The target is ketohydroxyglutarate aldolase from Pseudonocardiaceae, possibly a single domain of it.

Target sequence: MDKVVVSVADDSLSQLTAVVAALREAGLEVDDVLEALGMVTGSIAPEALGTLKDVPGVADVERQRVLRLPPS

Starting antibody Fv, numbered sequentially along each chain: VH: EVKLVESGGGLVKPGGSLKLSCAASGFTFEVYQMSWVRQTADKRLEWVASIDMFDKLGYSGSVKGRFTISRDIARNILYLQMSSLRSEDTAMYYCARRGFTGFALDYWGQGTLVTVSA VL: DVVVTQTPLSLPVSLGDQASISCRSSQSLLDSNGDTLLEWYLQKPGQSPKLLIYKASNRASGVPDRFSGSGSGTDFTLKISRVEAEDLGVYYCFQSLQQPYTFGGGTKLEIK

Predicted complex (target, then binder):
Amino acid sequence: MDKVVVSVADDSLSQLTAVVAALREAGLEVDDVLEALGMVTGSIAPEALGTLKDVPGVADVERQRVLRLPPS
Amino acid sequence: EVKLVESGGGLVKPGGSLKLSCAASGFTFEVYQMSWVRQTADKRLEWVASIDMFDKLGYSGSVKGRFTISRDIARNILYLQMSSLRSEDTAMYYCARRGFTGFALDYWGQGTLVTVSA
Amino acid sequence: DVVVTQTPLSLPVSLGDQASISCRSSQSLLDSNGDTLLEWYLQKPGQSPKLLIYKASNRASGVPDRFSGSGSGTDFTLKISRVEAEDLGVYYCFQSLQQPYTFGGGTKLEIK
Repeated sequence: MDKVVVSVADDSLSQLTAVVAALREAGLEVDDVLEALGMVTGSIAPEALGTLKDVPGVADVERQRVLRLPPS
Repeated sequence: EVKLVESGGGLVKPGGSLKLSCAASGFTFEVYQMSWVRQTADKRLEWVASIDMFDKLGYSGSVKGRFTISRDIARNILYLQMSSLRSEDTAMYYCARRGFTGFALDYWGQGTLVTVSA
Repeated sequence: DVVVTQTPLSLPVSLGDQASISCRSSQSLLDSNGDTLLEWYLQKPGQSPKLLIYKASNRASGVPDRFSGSGSGTDFTLKISRVEAEDLGVYYCFQSLQQPYTFGGGTKLEIK
């Protein structure tokens, strides 16, 4: 399982709940939804990482290895 | 299990209207892009219309202005409202789900037959 | 519109043979993420189409490894290394790069 940070596109933030549901359907185990930052953190199987990039409303997906997420 | 069941096909005269339904179950319907694909008697496949999780619509040129794709999230139903039907619209109409992996049509229903004949 | 052209239209084979089906697009199917948006579907007699290959070369879940997809840009190939009776039907390639999304005309795989 890889730790990831998913950035939600600005034009999709009004539908963040739906984007989070889509991320779960794509295999993301959601840890936190950082609504003010437009970010979703969680864990995913390495072979499914590319699937997150195809989810509508996703701007970017970053693997968390040497960076820390904002404090929660 | 993912399940898609089309209905509403039938025999209709040219210029007529027909509304197709696709009942979906076994997945979070709201977040998947849904499509209609049709197959004519010569076995050719044609993408007809799509609707995504944001209600962004797409239509093939052959049906644009005549067909309307819509969905009812509360009931998990995809619709295709067909108007100004022509004989070339005669086909088996499939409901298909576009999965997240590669945006491929990973599940298809069994289809509903529409026949447009005078 | 992107046109995808399949050859051959009919492919008679003996069981155990290798089969090869070609799909050619009128323009590159490479997207901005480096993915090639070309899919292969099989429709067996009396059934709905079923996904075999996505992104040109990836087998869908449950698809035997005797099926392989290859190619990039505009030229694509589906190979079946050892044809079995359950592989018979019509094969379609499909581009999902840009609307209108388009299917190839189909290739009927049949026993000679």

Every structure described here, and every gain, loss or lack of change in binding, is a computed estimate rather than a measurement.

The first step combines VH F27->L with VH F100->R, and the modelled interaction gets much weaker. In the starting design, F27 in CDR-H1 only grazes target E25, whereas F100 in CDR-H3 lies against target A22, E25, A26, V55 and P56. The variant cannot be placed reliably on the target. A charged arginine probably suits that largely nonpolar patch poorly, although either mutation could be responsible.

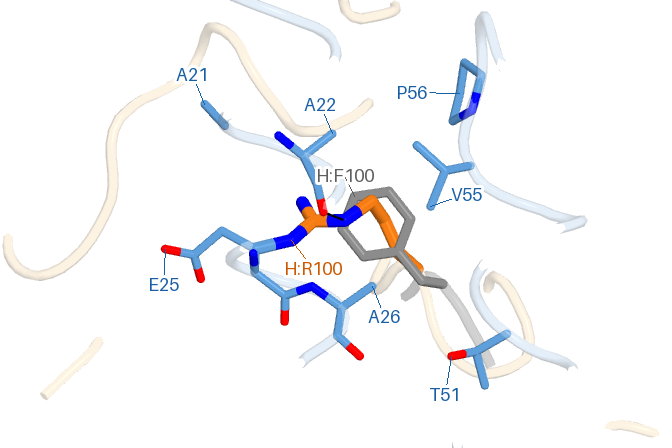
VH F100->R beside target A22, E25, A26, V55 and P56, with the old side chain in gray, the new one in orange and target residues in blue. In every panel, a dashed line is a polar contact in that particular model; the discussion ignores those that don't recur across predictions.

Pairing VH T28->V with VH F54->N also weakens the modelled interaction greatly. T28 hydrogen-bonds to target E25, and F54 in CDR-H2 covers target Q15, V19, P56 and G57. Valine lacks the threonine hydroxyl, and asparagine replaces a broad ring with a small polar group. Both losses could matter, but no dependable pose emerges to tell them apart.

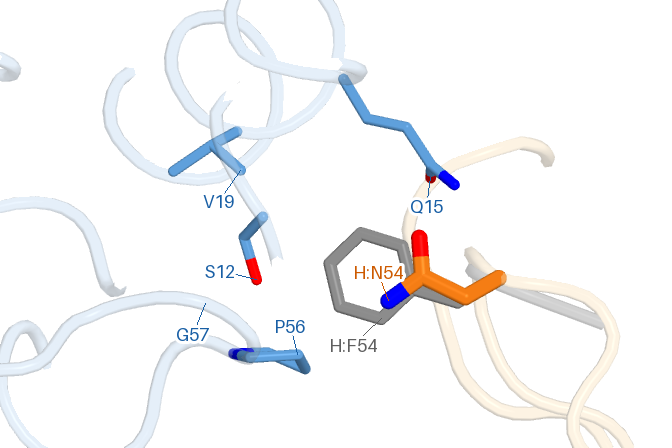
VH F54->N near target Q15, V19, P56 and G57, with the variant superimposed on the earlier design's pose.

With VH F27->Y and VH F100->V, the modelled interaction gets weaker. The binding geometry is again uncertain. Valine is nonpolar but probably too short to span the surface that F100 covers, and the effect of the added hydroxyl at position 27 cannot be separated from this.

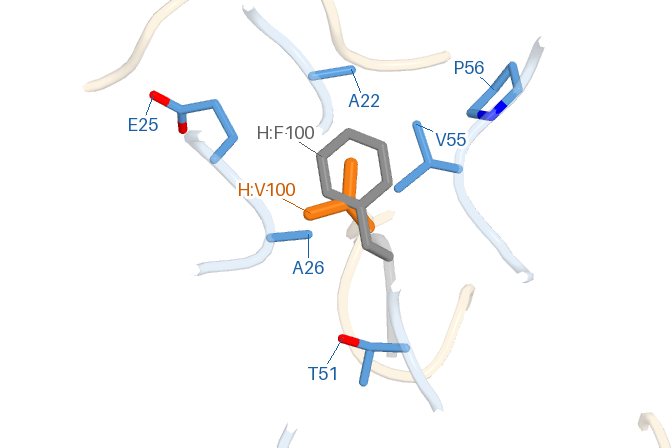
VH F100->V with target A22, E25, A26, V55 and P56.

VH Y32->K, made alone, leaves the modelled interaction much weaker. Y32 in CDR-H1 both rests against target E25 and hydrogen-bonds to it. Lysine might seem a natural partner for a glutamate, yet the variant has no convincing pose. This suggests that the ring and its well-placed hydroxyl supply something that an opposite charge cannot.

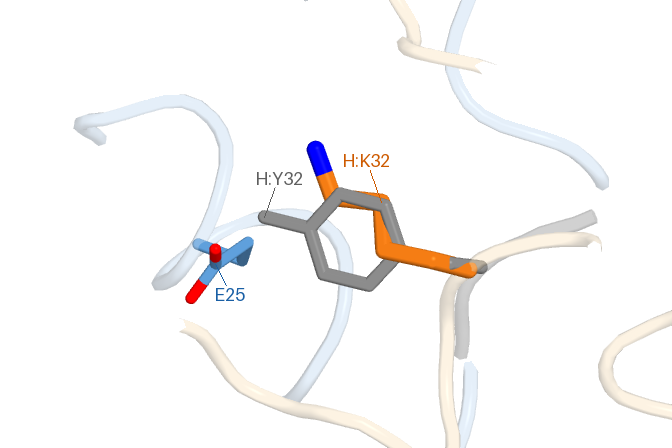
VH Y32->K next to target E25.

The next step makes VH M53->L and VH T101->S, and the modelled interaction gets stronger. M53 in CDR-H2 touches target A18, V19, A22 and P56, of which leucine keeps only A18 and P56. In CDR-H3, T101 brushes target T51, and serine brushes both T51 and D54. These contacts do not explain the gain, and neither mutation can be credited alone. Both are carried forward in the best design so far.

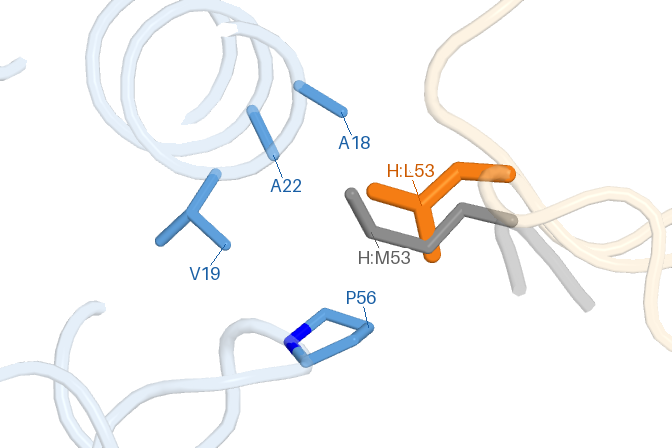
VH M53->L among target A18, V19, A22 and P56.

After VH L53->Y, the modelled interaction is far weaker. Leucine sits against target A18 and P56, while the tyrosine variant finds no reliable placement. A rigid ring with a polar tip is probably too bulky for a space that accepts methionine or leucine, so L53 stays.

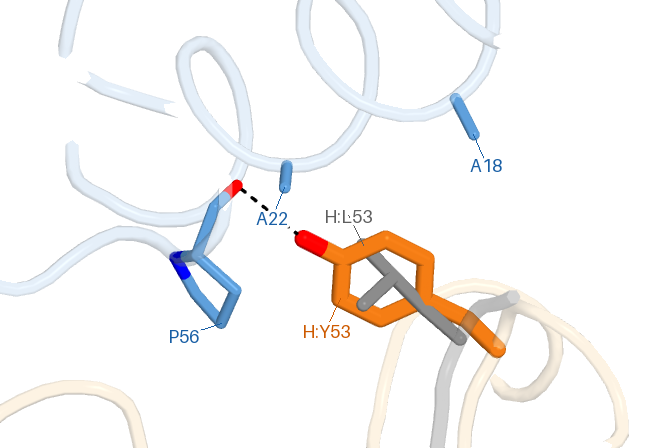
VH L53->Y with target A18, A22 and P56.

VH F103->K makes the modelled interaction much stronger. The phenylalanine, in CDR-H3, lies against target D54, and the lysine does the same without forming a steady salt bridge. The likely advantage is electrostatic: a positive charge now sits by an aspartate that pairs with VL K55 but also has the like-charged VL D35 nearby. K103 becomes part of the best design so far.

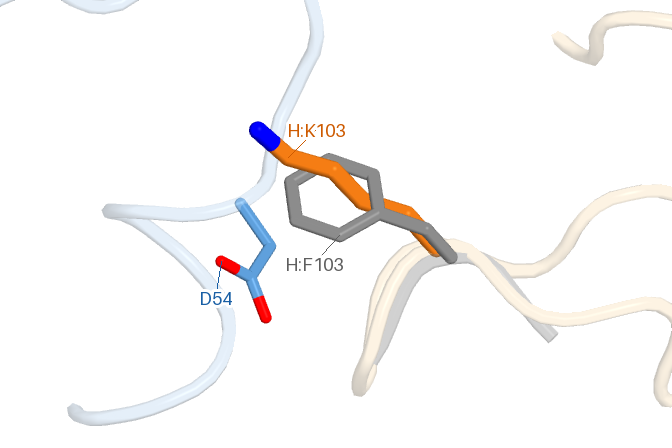
VH F103->K beside target D54.

When VH F54->Y accompanies VH K103->N, the modelled interaction becomes much weaker. Tyrosine preserves the contacts of F54 with target Q15, V19 and P56 and adds a hydrogen bond to the P56 backbone. Asparagine trades the lysine's packing against target D54 for a hydrogen bond to that residue's backbone. The new bonds do not rescue the pair. Loss of the positive charge is a plausible cause, though the tyrosine may contribute.

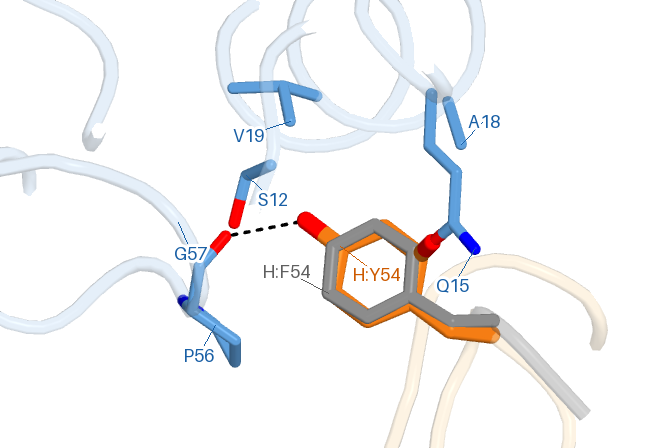
VH F54->Y near target Q15, V19 and P56.

VH D55->N together with VH S101->L strengthens the modelled interaction. Position 55 in CDR-H2 has no lasting target contact before or after. S101, which by now hydrogen-bonds to target T51, gives way to a leucine that packs against it, and VH F100 also reaches T51. Wider nonpolar contact may help, as may removing a negative charge from an antibody facing acidic residues, but the step does not separate the two. Both mutations join the best design so far.

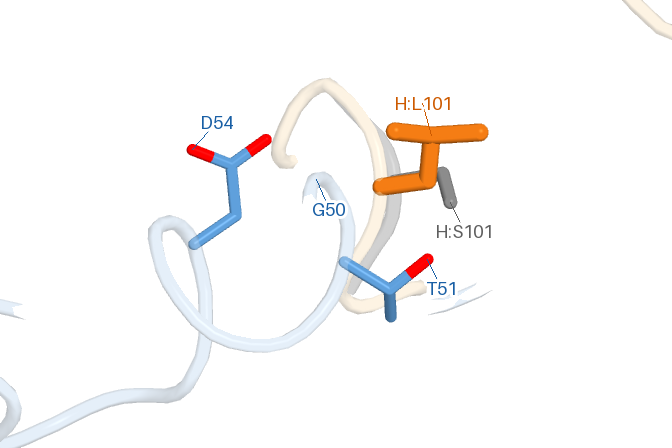
VH S101->L with target G50, T51 and D54.

Enlarging the ring with VH F100->W makes the modelled interaction much weaker. Tryptophan retains target A22, E25, A26, V55 and P56, but touches D54 in place of T51. Its neighbours lose their hold: VH L101 leaves T51, VH K103 no longer packs against D54, and the backbone hydrogen bond from VH G102 to D54 disappears. The larger side chain appears to displace the rest of CDR-H3.

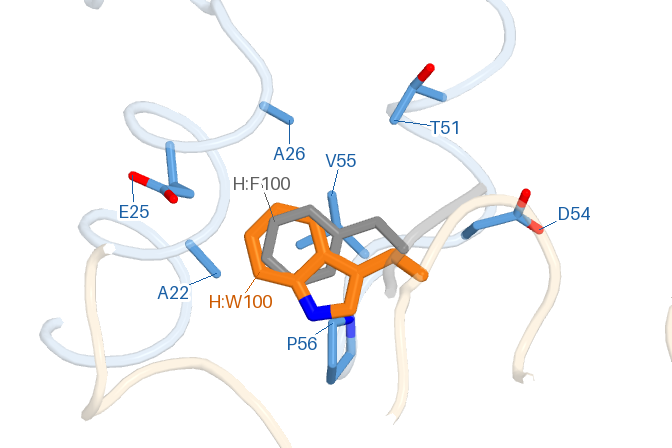
VH F100->W among target A22, E25, A26, T51, D54, V55 and P56.

A large drop in the modelled interaction follows VH T28->N with VH F100->I. T28 packs against target E25 and hydrogen-bonds to it through both side chain and backbone, whereas asparagine scarcely reaches it. Isoleucine keeps E25 and V55 but gives up A22, A26, T51 and P56, and the bond from VH G102 to target D54 is lost too. Keeping one position polar and the other hydrophobic is apparently not enough when their shapes change.

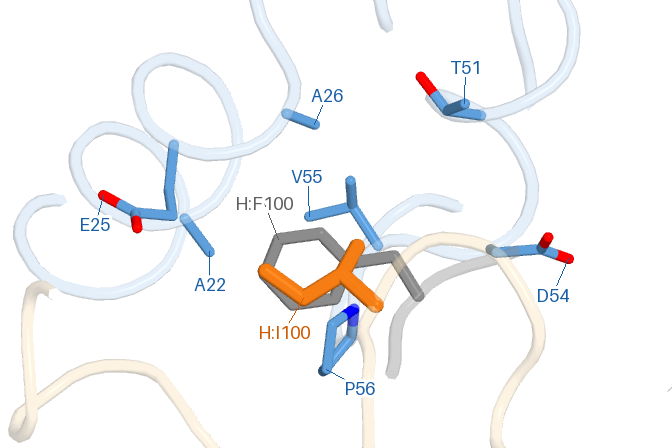
VH F100->I with target A22, E25, A26, T51, V55 and P56.

Combining VH F100->R with VL K55->R leaves the modelled interaction much weaker. K55 in CDR-L2 forms a salt bridge with target D54, which arginine could in principle maintain, but the variant has no trustworthy pose. Suspicion falls mainly on the loss of the F100 ring, as in the first step, and the VL mutation cannot be judged separately.

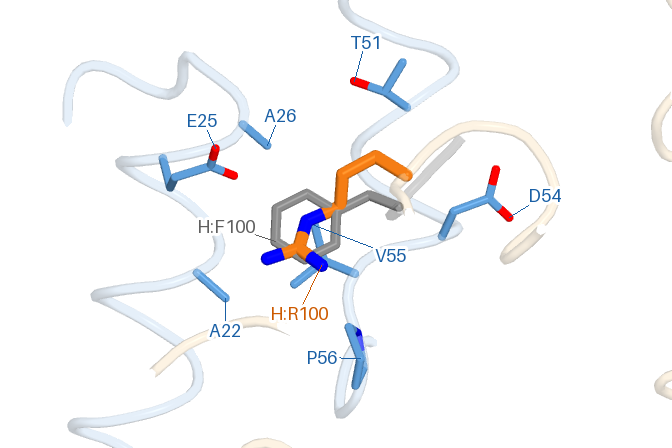
VH F100->R near target A22, E25, A26, T51, V55 and P56.

With VH G102->S alone, the modelled interaction gets weaker. Glycine hydrogen-bonds to target D54 through its backbone, while serine makes no steady contact, and both VH F100 and VH L101 lose target T51. VH K103 gains a salt bridge to D54, but this does not compensate. Glycine probably allows a close approach or a loop conformation that even a small side chain disturbs.

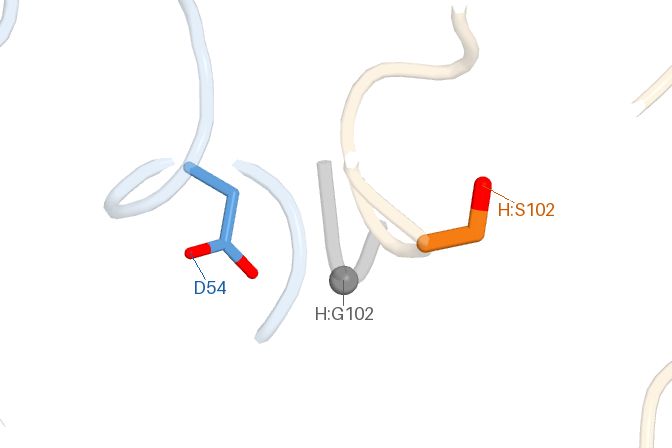
VH G102->S beside target D54.

The modelled interaction weakens sharply under VH F54->L and VH K103->N. F54 now covers target Q15, A18, V19 and P56, and leucine holds only Q15 and P56. Asparagine loses steady contact with target D54. Further away, VH F100 comes off target A22 and P56, and VH T28 loses its backbone bond to target E25. Reduced nonpolar coverage and the missing charge may both contribute.

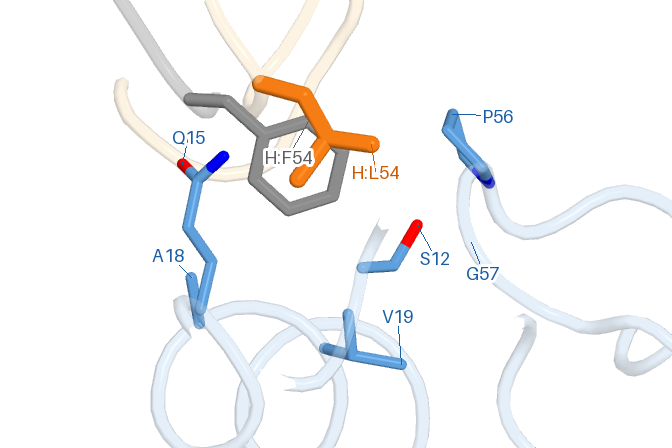
VH F54->L with target Q15, A18, V19 and P56.

VH L53->V on its own gives a much weaker modelled interaction. The shorter side chain still touches target P56 but no longer reaches A18. Taken with the tyrosine result, this points to a narrow size preference, with enough length to bridge the two target residues but no bulky ring.

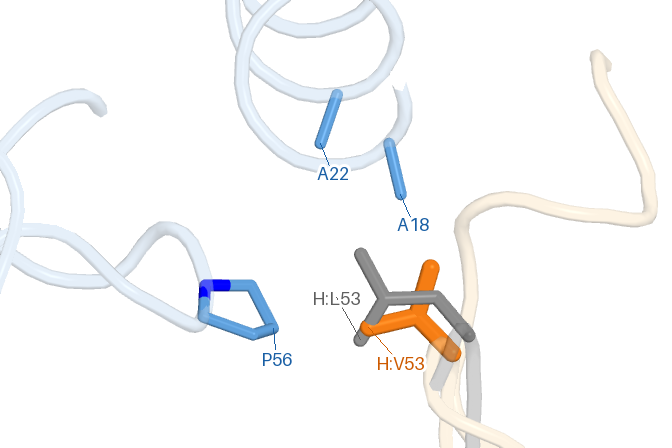
VH L53->V near target A18, A22 and P56.

For VH F27->V, the modelled interaction again gets much weaker. Neither side chain does more than graze target E25, yet the neighbouring VH T28 loses its packing and both kinds of hydrogen bond to that glutamate. F27 therefore seems to support the shape of CDR-H1. The earlier leucine and tyrosine mutations here may likewise have contributed to the losses in their steps.

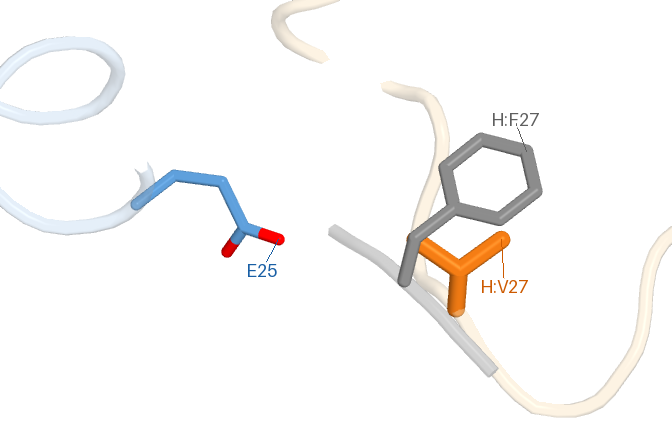
VH F27->V with target E25.

VH K103->Y greatly weakens the modelled interaction. Tyrosine still lies against target D54 and adds a hydrogen bond to its backbone, while VH L101 loses target T51. Phenylalanine and tyrosine both make contact from this position, and both fare much worse than lysine. This supports the inference that charge matters more here than contact alone.

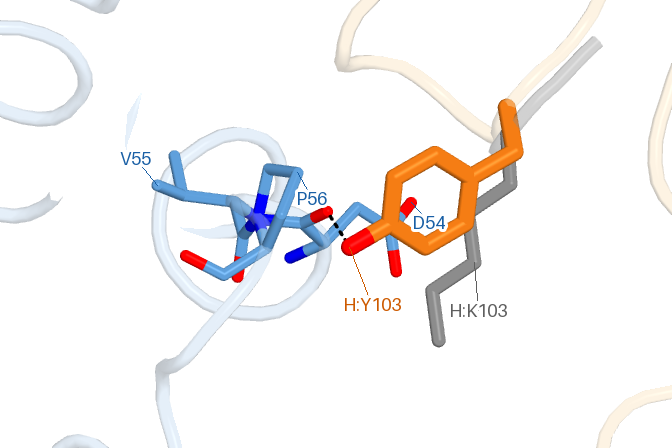
VH K103->Y near target D54, V55 and P56.

VH F100->V with VH L101->Q makes the modelled interaction much weaker. The broad footprint of F100 shrinks to target D54 and V55, and glutamine only skims T51 and D54 where leucine packs against T51. The backbone bonds from VH T28 to target E25 and from VH G102 to target D54 also vanish. The pair appears to loosen both loops, though the share of each mutation is unknown.

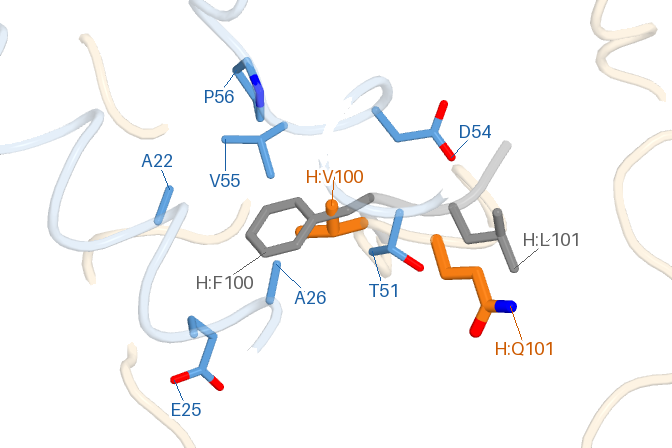
VH F100->V and VH L101->Q with target A22, E25, A26, T51, D54, V55 and P56.

The best design overall carries VH M53->L, D55->N, T101->L and F103->K, with VL unchanged. Its interface is confidently modelled, and its predicted interaction is much stronger than that of the starting design.

Final sequence: VH: EVKLVESGGGLVKPGGSLKLSCAASGFTFEVYQMSWVRQTADKRLEWVASIDLFNKLGYSGSVKGRFTISRDIARNILYLQMSSLRSEDTAMYYCARRGFLGKALDYWGQGTLVTVSA VL: DVVVTQTPLSLPVSLGDQASISCRSSQSLLDSNGDTLLEWYLQKPGQSPKLLIYKASNRASGVPDRFSGSGSGTDFTLKISRVEAEDLGVYYCFQSLQQPYTFGGGTKLEIK

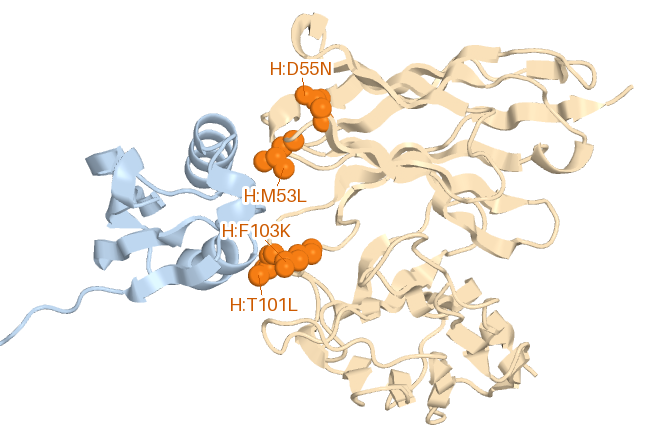
The whole final complex, with the target in pale blue, the antibody in pale orange and the side chains that differ from the start as orange spheres.

For this target, the predictions favor closely fitted hydrophobic side chains between two acidic anchors. VH F100 spans the centre, from target A22, E25 and A26 to T51, V55 and P56, and no replacement tried there comes with an improvement. VH L53 and F54 cover the adjoining surface around target A18, V19 and P56, with a medium-length nonpolar side chain preferred at 53. Phenylalanine at 54 and leucine at 101, against target T51, are also favored, though neither position is tested alone.

At target E25, the predictions favor neutral hydrogen-bond donors at VH T28 and Y32, with V31 packing alongside and F27 apparently holding the loop in place. At target D54, they favor positive charge from VH K103, alongside the VL K55 salt bridge and the backbone bond from VH G102. They argue against larger rings at VH 53 or 100, shorter side chains at VH 27, 53 or 100, lysine at VH 32, a side chain at VH 102 and loss of the charge at VH 103. An added hydrogen bond or salt bridge is not expected to help if it costs the surrounding fit.